# Mutating a minibinder against a Streptomyces DUF6602 protein

The target was a DUF6602 domain-containing protein from Streptomyces, possibly a single domain of it. Its site combined an exposed strand, an adjoining loop carrying a phenylalanine, and a helical surface where hydrophobic side chains lay beside arginines.

Target sequence: MAVHEVESYVRQATRKIQAEYERISARAREDPGTAGDEGELNWAEVLRQWLPSSVHVVTKGRILCADGTTSHQVDVVILSENYPAGLLENKMYLASEVLAIFECKLTLKKKHVIDTVERAAKLKRLLYKQNGRDIVYGLLSHSHSWQSKETATERISTLLKEADANHVEHPNEALDLTCVADLATWVSICMSPFGEGEDEFTSGYYRSHSKESRVVDYFDSDSPPTGRMISTLYQQLAAGDKRFMGMSLYFARVGMRGSLICDNAREWHRDEVFRVRNNVRTVM

Starting minibinder, 68 residues: MKNIYISKKNVYLEDGKVYFPGGSYDLTEEQLEKLEKIFEELKEKYGDNPASVFEDFLTAIWEVLFGY

The two are predicted to dock like this:
């Protein structure tokens, strides 16, 4: 099977991220604050290169909710093309037109995973109570702090599960994306097993997995972690928003997502996943 | 076709409709039959890997609703 040109573009983007990590890390001990800021700008540029030119990618800001409550500071904010131009520099962004936010790290550590799951759950819960737009919440890191790929993968999966159990009270409050550019991307999914209509639902943090196909597709479509992150971002933005649908469909057709596995599943009852029709049940 | 729930972003298929934040779309009998065929093909492709089946099925729902 011939390699699609989009895969080449994703691999080029991945090499740039790796090169920037090496450059930034070489001087991180001299100035950790600057290293962090450069890593954040690098992720913002990656996002800007892959998102429509009409959206706004800004660094550092807080989300302003309808009741006047503000979020913690987040590293990257993606704003709708409809965002008022005069407010772009305020660093206090109106929640209704925020599409996505990202926390950015150079080297992912245990605390970063735990804190980000907690922060995502709290913000999403607040937005849900206000009937606000659901915001994609992601964690982006250039690399990780564990000794091997296998150890890092197992530890991150376990940390996501444990932090989810402690802080997530509804599947929609989950951290949507966790991308470690030299390792893997995890995607939060909640679903009923094979659509059986049972009262039980399963959520988990699913990551790319090689060689699981048992059908005629003889090539694993292992997208680099950044490619999975980008394609999943479009998929989530396209849910109910036609502006992102065309590219979401294209990325799926060219195999940019790959197959997924989960080893950190959590069970929910149907009544926990959906509002009671006679009474509105608050997610939090 | 049985009800199918992909809770992420509250997108799901129930009783011949696709629900999403802000609304729903009715499926024609032809669209529903097409989705049933696609769902079975995806299950054959991915075996017992439900996440990959549902992720691609969500894509198929949008393709069937909005055409190509």
């Amino acid at each position: 099977m011939a390699v699609h040109e989009v895969e080449s573009y994703v691999r080029q983007a991945t090499r740039k991220i790796q090169a920037e990590y090496e450059r930034i890390s070489a001087r991180a001990r001299e100035d950790p604050g600057t290293a962090g800021d450069e890593g954040e700008l690098n992720w913002a540029e990656v996002l800007r290169q892959w998102l429509p030119s009409s959206v706004h990618v800004v660094t550092k800001g807080r989300i302003l909710c309808a009741d006047g409550t503000t979020s913690h500071q987040v590293d990257v904010v993606i704003l709708s093309e409809n965002y008022p131009a005069g407010l772009l520099e305020n660093k206090m962004y109106l929640a209704s037109e925020v599409l996505a936010i990202f926390e950015c790290k150079l080297t992912l550590k245990k605390k970063h995973v735990i804190d980000t799951v907690e922060r995502a759950a709290k913000l999403k819960r607040l937005l849900y109570k206000q009937n606000g737009r659901d915001i994609v919440y992601g964690l982006l890191s250039h690399s990780h702090s564990w000794q091997s790929k296998e150890t890092a993968t197992e530890r991150i999966s376990t940390l996501l599960k444990e932090a989810d159990a402690n802080h997530v009270e509804h599947p929609n409050e989950a951290l949507d994306l966790t991308c470690v550019a030299d390792l893997a991307t995890w995607v939060s999914i909640c679903m009923s097993p094979f659509g059986e209509g049972e009262d039980e639902f399963t959520s988990g943090y699913y990551r790319s997995h090689s060689k699981e196909s048992r059908v005629v597709d003889y090539f694993d479509s292992d997208s680099p972690p950044t490619g999975r992150m980008i394609s999943t971002l479009y998929q989530q933005l396209a849910a109910g928003d036609k502006r992102f649908m065309g590219m979401s469909l294209y990325f799926a057709r060219v195999g940019m997502r790959g197959s997924l596995i989960c080893d950190n599943a959590r069970e929910w009852h149907r009544d926990e996943v959906f509002r009671v029709r006679n009474n509105v049940r608050t997610v939090m | 076709m049985k009800n199918i729930y992909i809770s992420k972003k509250n997108v799901y298929l129930e009783d011949g409709k696709v629900y999403f934040p802000g609304g729903s779309y009715d499926l024609t009998e032809e669209q529903l039959e097409k989705l049933e065929k696609i769902f079975e093909e995806l299950k054959e492709k991915y075996g017992d890997n439900p996440a990959s089946v549902f992720e691609d099925f969500l894509t198929a729902i949008w393709e069937v609703l909005f055409g190509y």

All structures and binding effects described here were computed, not measured. Each mutant was made from, and compared with, the best design so far, called the parent.

## 1. Ser52Tyr

Ser52, early in the binder's second helix, only grazed target Ser259 and Leu260. As a result of Ser52Tyr, predicted affinity was neither gained nor lost, and the parent stayed. The tyrosine lay against both residues and hydrogen-bonded to the Leu260 backbone, apparently to little benefit.

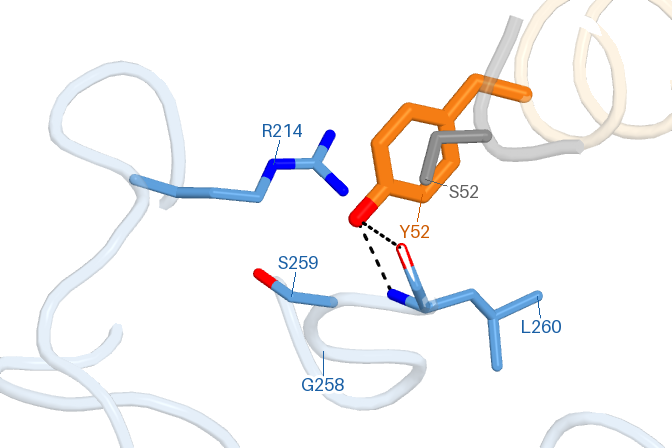
Ser52Tyr, with the old side chain gray, the new one orange, and target Arg214, Gly258, Ser259 and Leu260 blue. Throughout, dashed lines are the polar contacts of just the one model drawn; the description keeps to bonds found in a majority of the models.

## 2. Ile4Tyr/Glu63Asp

Binder Ile4, in the first strand, brushed target Gly195, while Glu63, in the second helix, met target Leu249 and Arg253. The predicted effect was that binding got neither stronger nor weaker, and neither mutation was kept. Tyr4 reached target Phe194, and Asp63 preserved the Arg253 salt bridge, suggesting that a shorter acid sufficed.

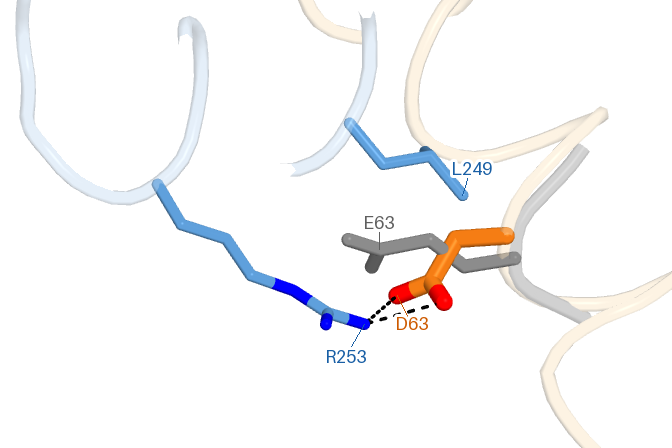
Glu63Asp beside target Leu249 and Arg253.

## 3. Lys8Gln/Glu55Asp

The binder's loop residue Lys8 paired with target Asp176 near the like-charged Lys124, and its helical Glu55 paired with target Arg228. For this mutant, binding was expected to persist unchanged, so the parent stood. Gln8 hydrogen-bonded to target Gln235, and Asp55 bridged target Arg228 and Arg257. Losing the lysine removed both an attraction and a repulsion, which may have cancelled.

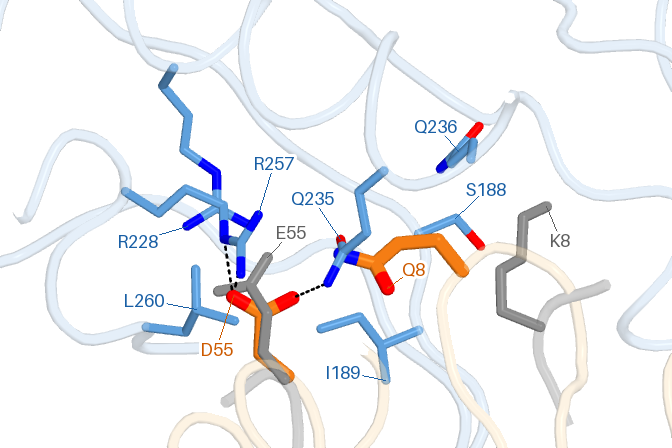
Lys8Gln/Glu55Asp with target Ser188, Ile189, Arg228, Gln235 and Arg257.

## 4. Tyr5Ile/Ser52Ile

Binder Tyr5 paired backbones with target Ser192 and touched Phe201, Arg270 and Phe274; binder Ser52 skimmed target Leu260. The mutant's modelled grip neither tightened nor loosened, and it was set aside. Ile5 still met both phenylalanines, which was perhaps enough, while Ile52 made no lasting contact.

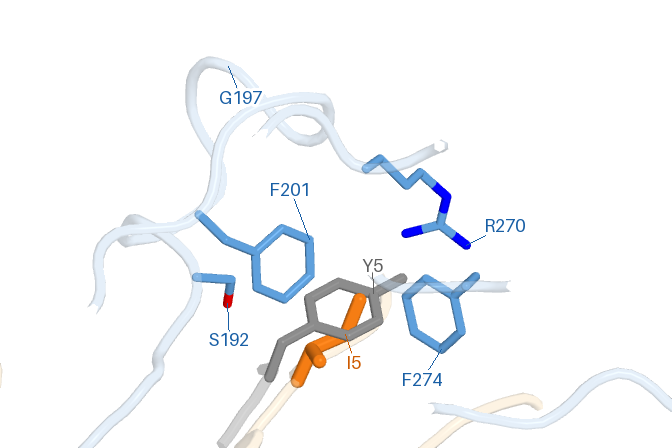
Tyr5Ile with target Ser192, Phe201, Arg270 and Phe274.

## 5. Tyr5Asp/Asn10Thr

Binder Tyr5 rested on those target phenylalanines, and Asn10, in the binder's second strand, hydrogen-bonded to target Asn172. The prediction was essentially no change from the parent, which remained. The binder shifted, with Asp5 pairing with target Arg277 and Thr10 meeting target Phe201, so new contacts may have offset lost ones.

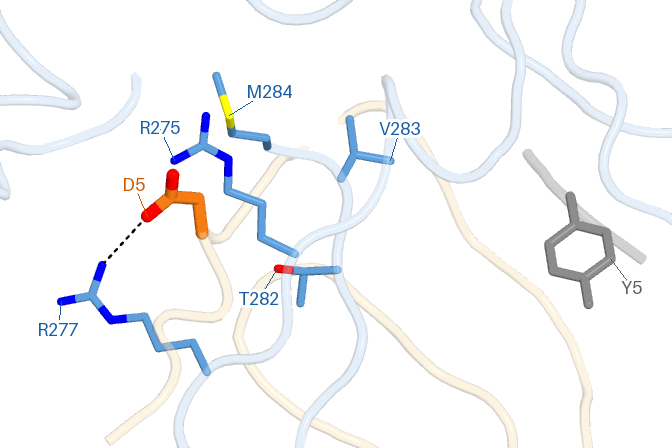
Tyr5Asp near target Arg277 and Met284, with the old binder laid onto the new pose.

## 6. Ser52Ile/Glu55Tyr

Binder Ser52 was peripheral, whereas Glu55 formed a salt bridge with target Arg228 and leaned on Gln235 and Arg257. As a result of these mutations, predicted affinity fell, and both were dropped. No reliable bound arrangement emerged. Ile52 had been tolerated in mutant 4, so replacing an acid with a bulky ring beside arginines was the likelier cause, though it was not isolated.

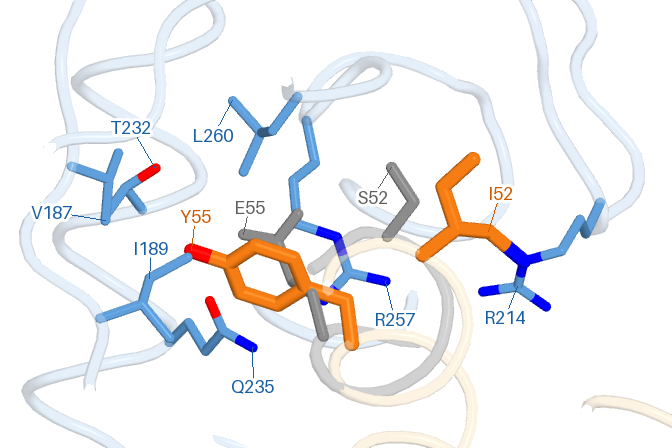
Ser52Ile/Glu55Tyr with target Arg214, Gln235, Arg257 and Leu260.

## 7. Tyr12Phe

Tyr12, in the binder's second strand, lay against target Phe274. The predicted effect of removing its hydroxyl was neither stronger nor weaker binding, and the parent was retained. Phe12 touched target Thr282 instead, suggesting that the hydroxyl was dispensable.

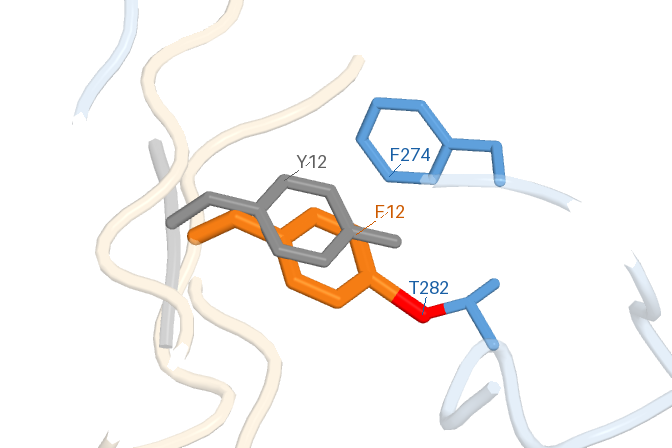
Tyr12Phe with target Phe274 and Thr282.

## 8. Glu55Asp

Binder Glu55, the partner of target Arg228, was now shortened on its own. Computed binding persisted essentially unchanged, and glutamate stayed. Asp55 paired with target Arg228 and Arg257 and hydrogen-bonded to Gln235. Charge seemed to matter more than length here.

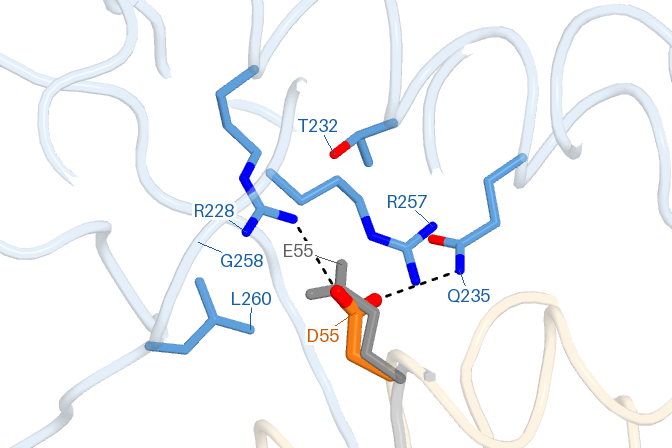
Glu55Asp among target Arg228, Gln235, Arg257 and Leu260.

## 9. Thr59Asp

Thr59, midway along the binder's second helix, touched target Leu249 and hydrogen-bonded to Arg257. The mutant was a predicted improvement and became the parent. Asp59 kept the Leu249 contact, formed a salt bridge with Arg257, and hydrogen-bonded to target Gln235 and Ser248. A carboxylate probably suited this cluster of positive charge and hydrogen-bond donors better than a neutral hydroxyl did.

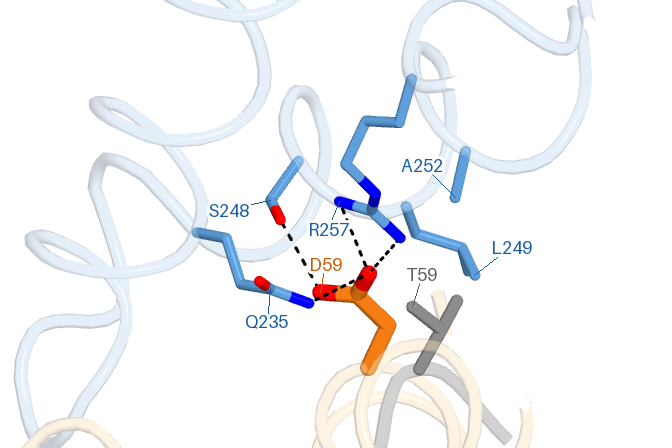
Thr59Asp among target Gln235, Ser248, Leu249 and Arg257.

## 10. Tyr12Trp/Ser52Gln

Binder Tyr12 leaned on target Phe274, and binder Ser52 hardly reached target Ser259 and Leu260. The modelled grip tightened, and both mutations were carried forward. Trp12 spanned target Phe274 and Val283, while Gln52 hydrogen-bonded to the Leu260 backbone. The broader ring, the longer polar reach or both may have helped, although Tyr52 had made a similar bond without benefit.

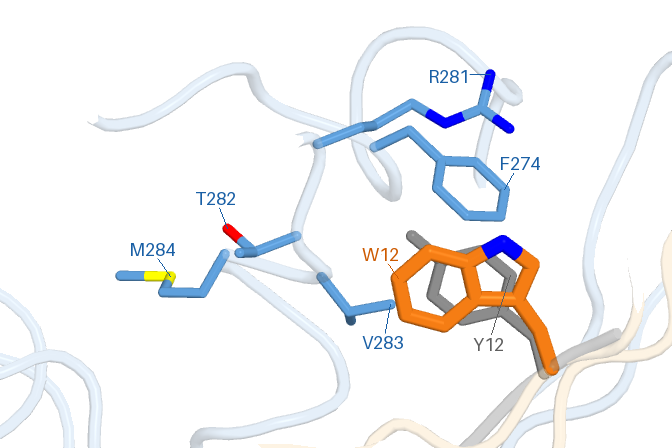
Tyr12Trp with target Phe274, Arg281, Val283 and Met284.

## 11. Trp62Leu

Trp62, on the binder's second helix, sat against target Ala239 and Met245. As a result of Trp62Leu, computed affinity dropped, so tryptophan stayed. Leucine touched target Ala238 and Met245, but binder Ser7 lost its backbone bond to target Cys190. The smaller side chain may have filled this hydrophobic patch less well and altered how the binder sat.

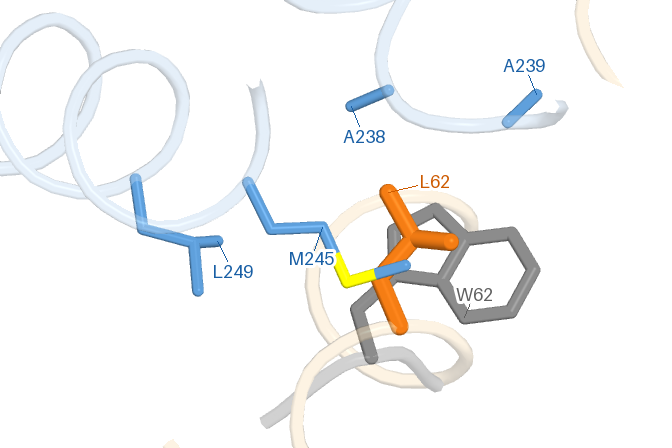
Trp62Leu with target Ala238, Ala239, Met245 and Leu249.

## 12. Asn10Val/Asp59Thr

Binder Asn10 hydrogen-bonded to target Asn172 and touched Val283; binder Asp59 engaged target Gln235, Leu249 and Arg257. The predicted effect was far weaker binding, and the mutant was discarded. Val10 found no steady partner, and Thr59 offered Arg257 a hydrogen bond in place of a salt bridge. Either loss could have contributed.

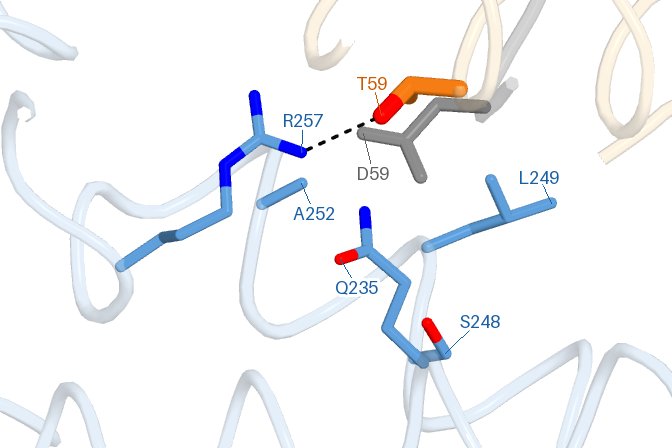
Asp59Thr in the double mutant, with target Gln235, Leu249 and Arg257.

## 13. Asp59Thr

Binder Asp59, paired with target Arg257, was next reverted alone. Modelled binding deteriorated, and aspartate was retained. Thr59 again hydrogen-bonded to Arg257 but lacked the salt bridge and the bond to target Gln235, supporting the value of the acid. The milder decline implied that Asn10Val had added to the cost in mutant 12.

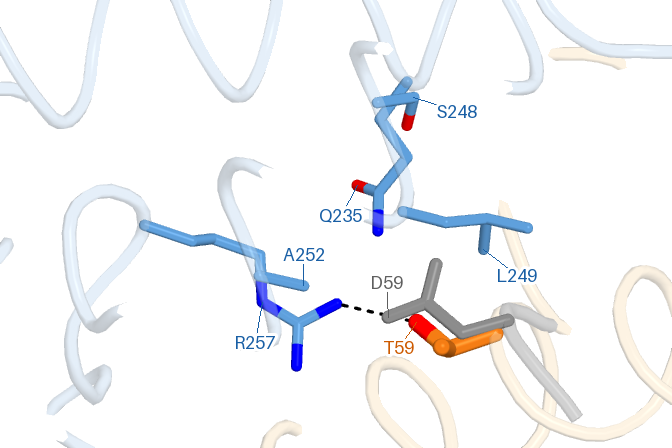
Asp59Thr alone, with target Gln235, Ser248, Leu249 and Arg257.

## 14. Ala51Arg/Asp59Phe

Ala51, near the start of the binder's second helix, nestled against target Met191 and Tyr206, while binder Asp59 held target Arg257. The prediction was a large regression from the parent, which stayed. The mutant could not be placed reliably, leaving no contacts to interpret. Crowding by Arg51 and loss of the acid were both plausible causes.

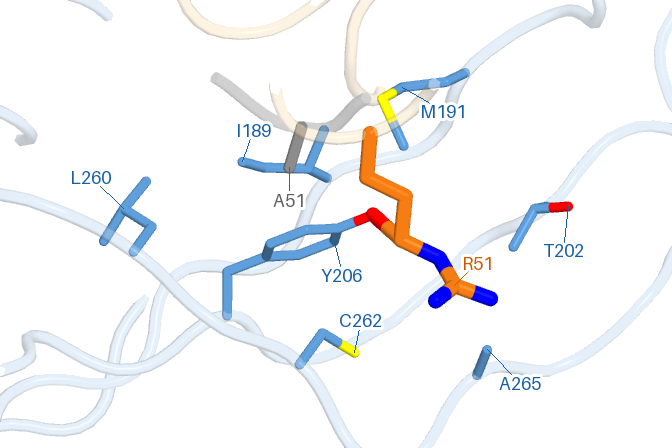
Ala51Arg with target Ile189, Met191, Tyr206 and Leu260.

## 15. Ser7Ala/Phe20Ser

The binder's loop residue Ser7 paired backbones with target Cys190, and Phe20, in its third strand, grazed target Ala239. For this mutant, binding was predicted to improve, and it became the parent. Ala7 had no persistent contact, but Ser20 hydrogen-bonded to the Ala239 backbone, and binder Pro21 and Gly22 also engaged that residue. Removing the ring may have let this loop approach, though neither mutation was tested alone.

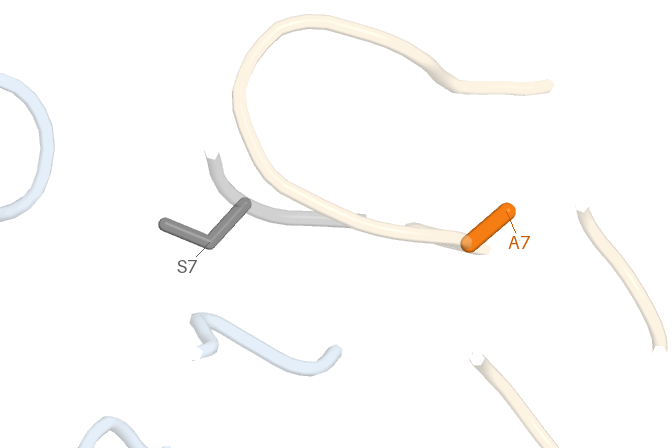
Ser7Ala, with the old binder laid onto the new pose and no target residue close enough to draw.

## 16. Lys2Leu/Phe39Trp

Binder Lys2 by now only brushed target Glu196, and Phe39, in the binder's first helix, rested on target Phe194. The predicted grip tightened, and both mutations were kept. Leu2 made no steady contact, Trp39 stayed on Phe194, and binder Tyr5 and Ala7 picked up target Met284. The larger ring might have covered Phe194 better, but the contacts did not clearly explain the gain.

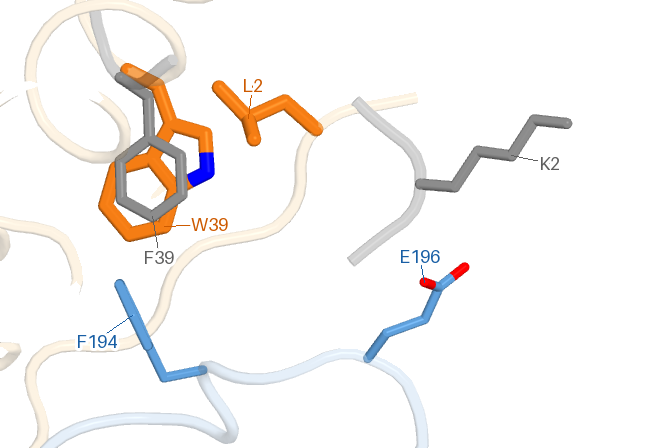
Lys2Leu/Phe39Trp with target Phe194 and Glu196.

## What the target wanted

Mutant 16 was the best design overall, predicted to bind far better than the start. It carried Lys2Leu/Ser7Ala/Tyr12Trp/Phe20Ser/Phe39Trp/Ser52Gln/Thr59Asp.

Final sequence: MLNIYIAKKNVWLEDGKVYSPGGSYDLTEEQLEKLEKIWEELKEKYGDNPAQVFEDFLDAIWEVLFGY

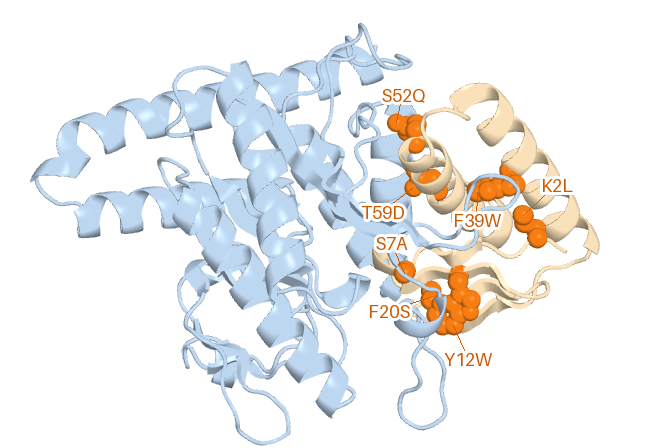
The final complex, with the target pale blue, the binder pale orange and side chains that differ from the start as orange spheres.

The predictions favored a binder helix presenting acids at 55, 59 and 63 to target Arg228, Arg257 and Arg253, respectively. Asp59 had the clearest support, while either acid served at 55 and 63. They also favored tryptophan over leucine at binder position 62, which joined Phe66 and Tyr68 around target Met245.

In the final model, binder Trp39 and Phe54 flanked target Phe194, and binder Tyr5 and Ala7 paired backbones with target Ser192 and Cys190. Tryptophans at binder positions 12 and 39, serine at 20 and glutamine at 52 were favored, each only as part of a double mutation.

The predictions argued against removing the acid at 59 or shrinking Trp62. Less certainly, they disfavored an aromatic at 55, a bulky charged residue at 51 and a nonpolar replacement for Asn10.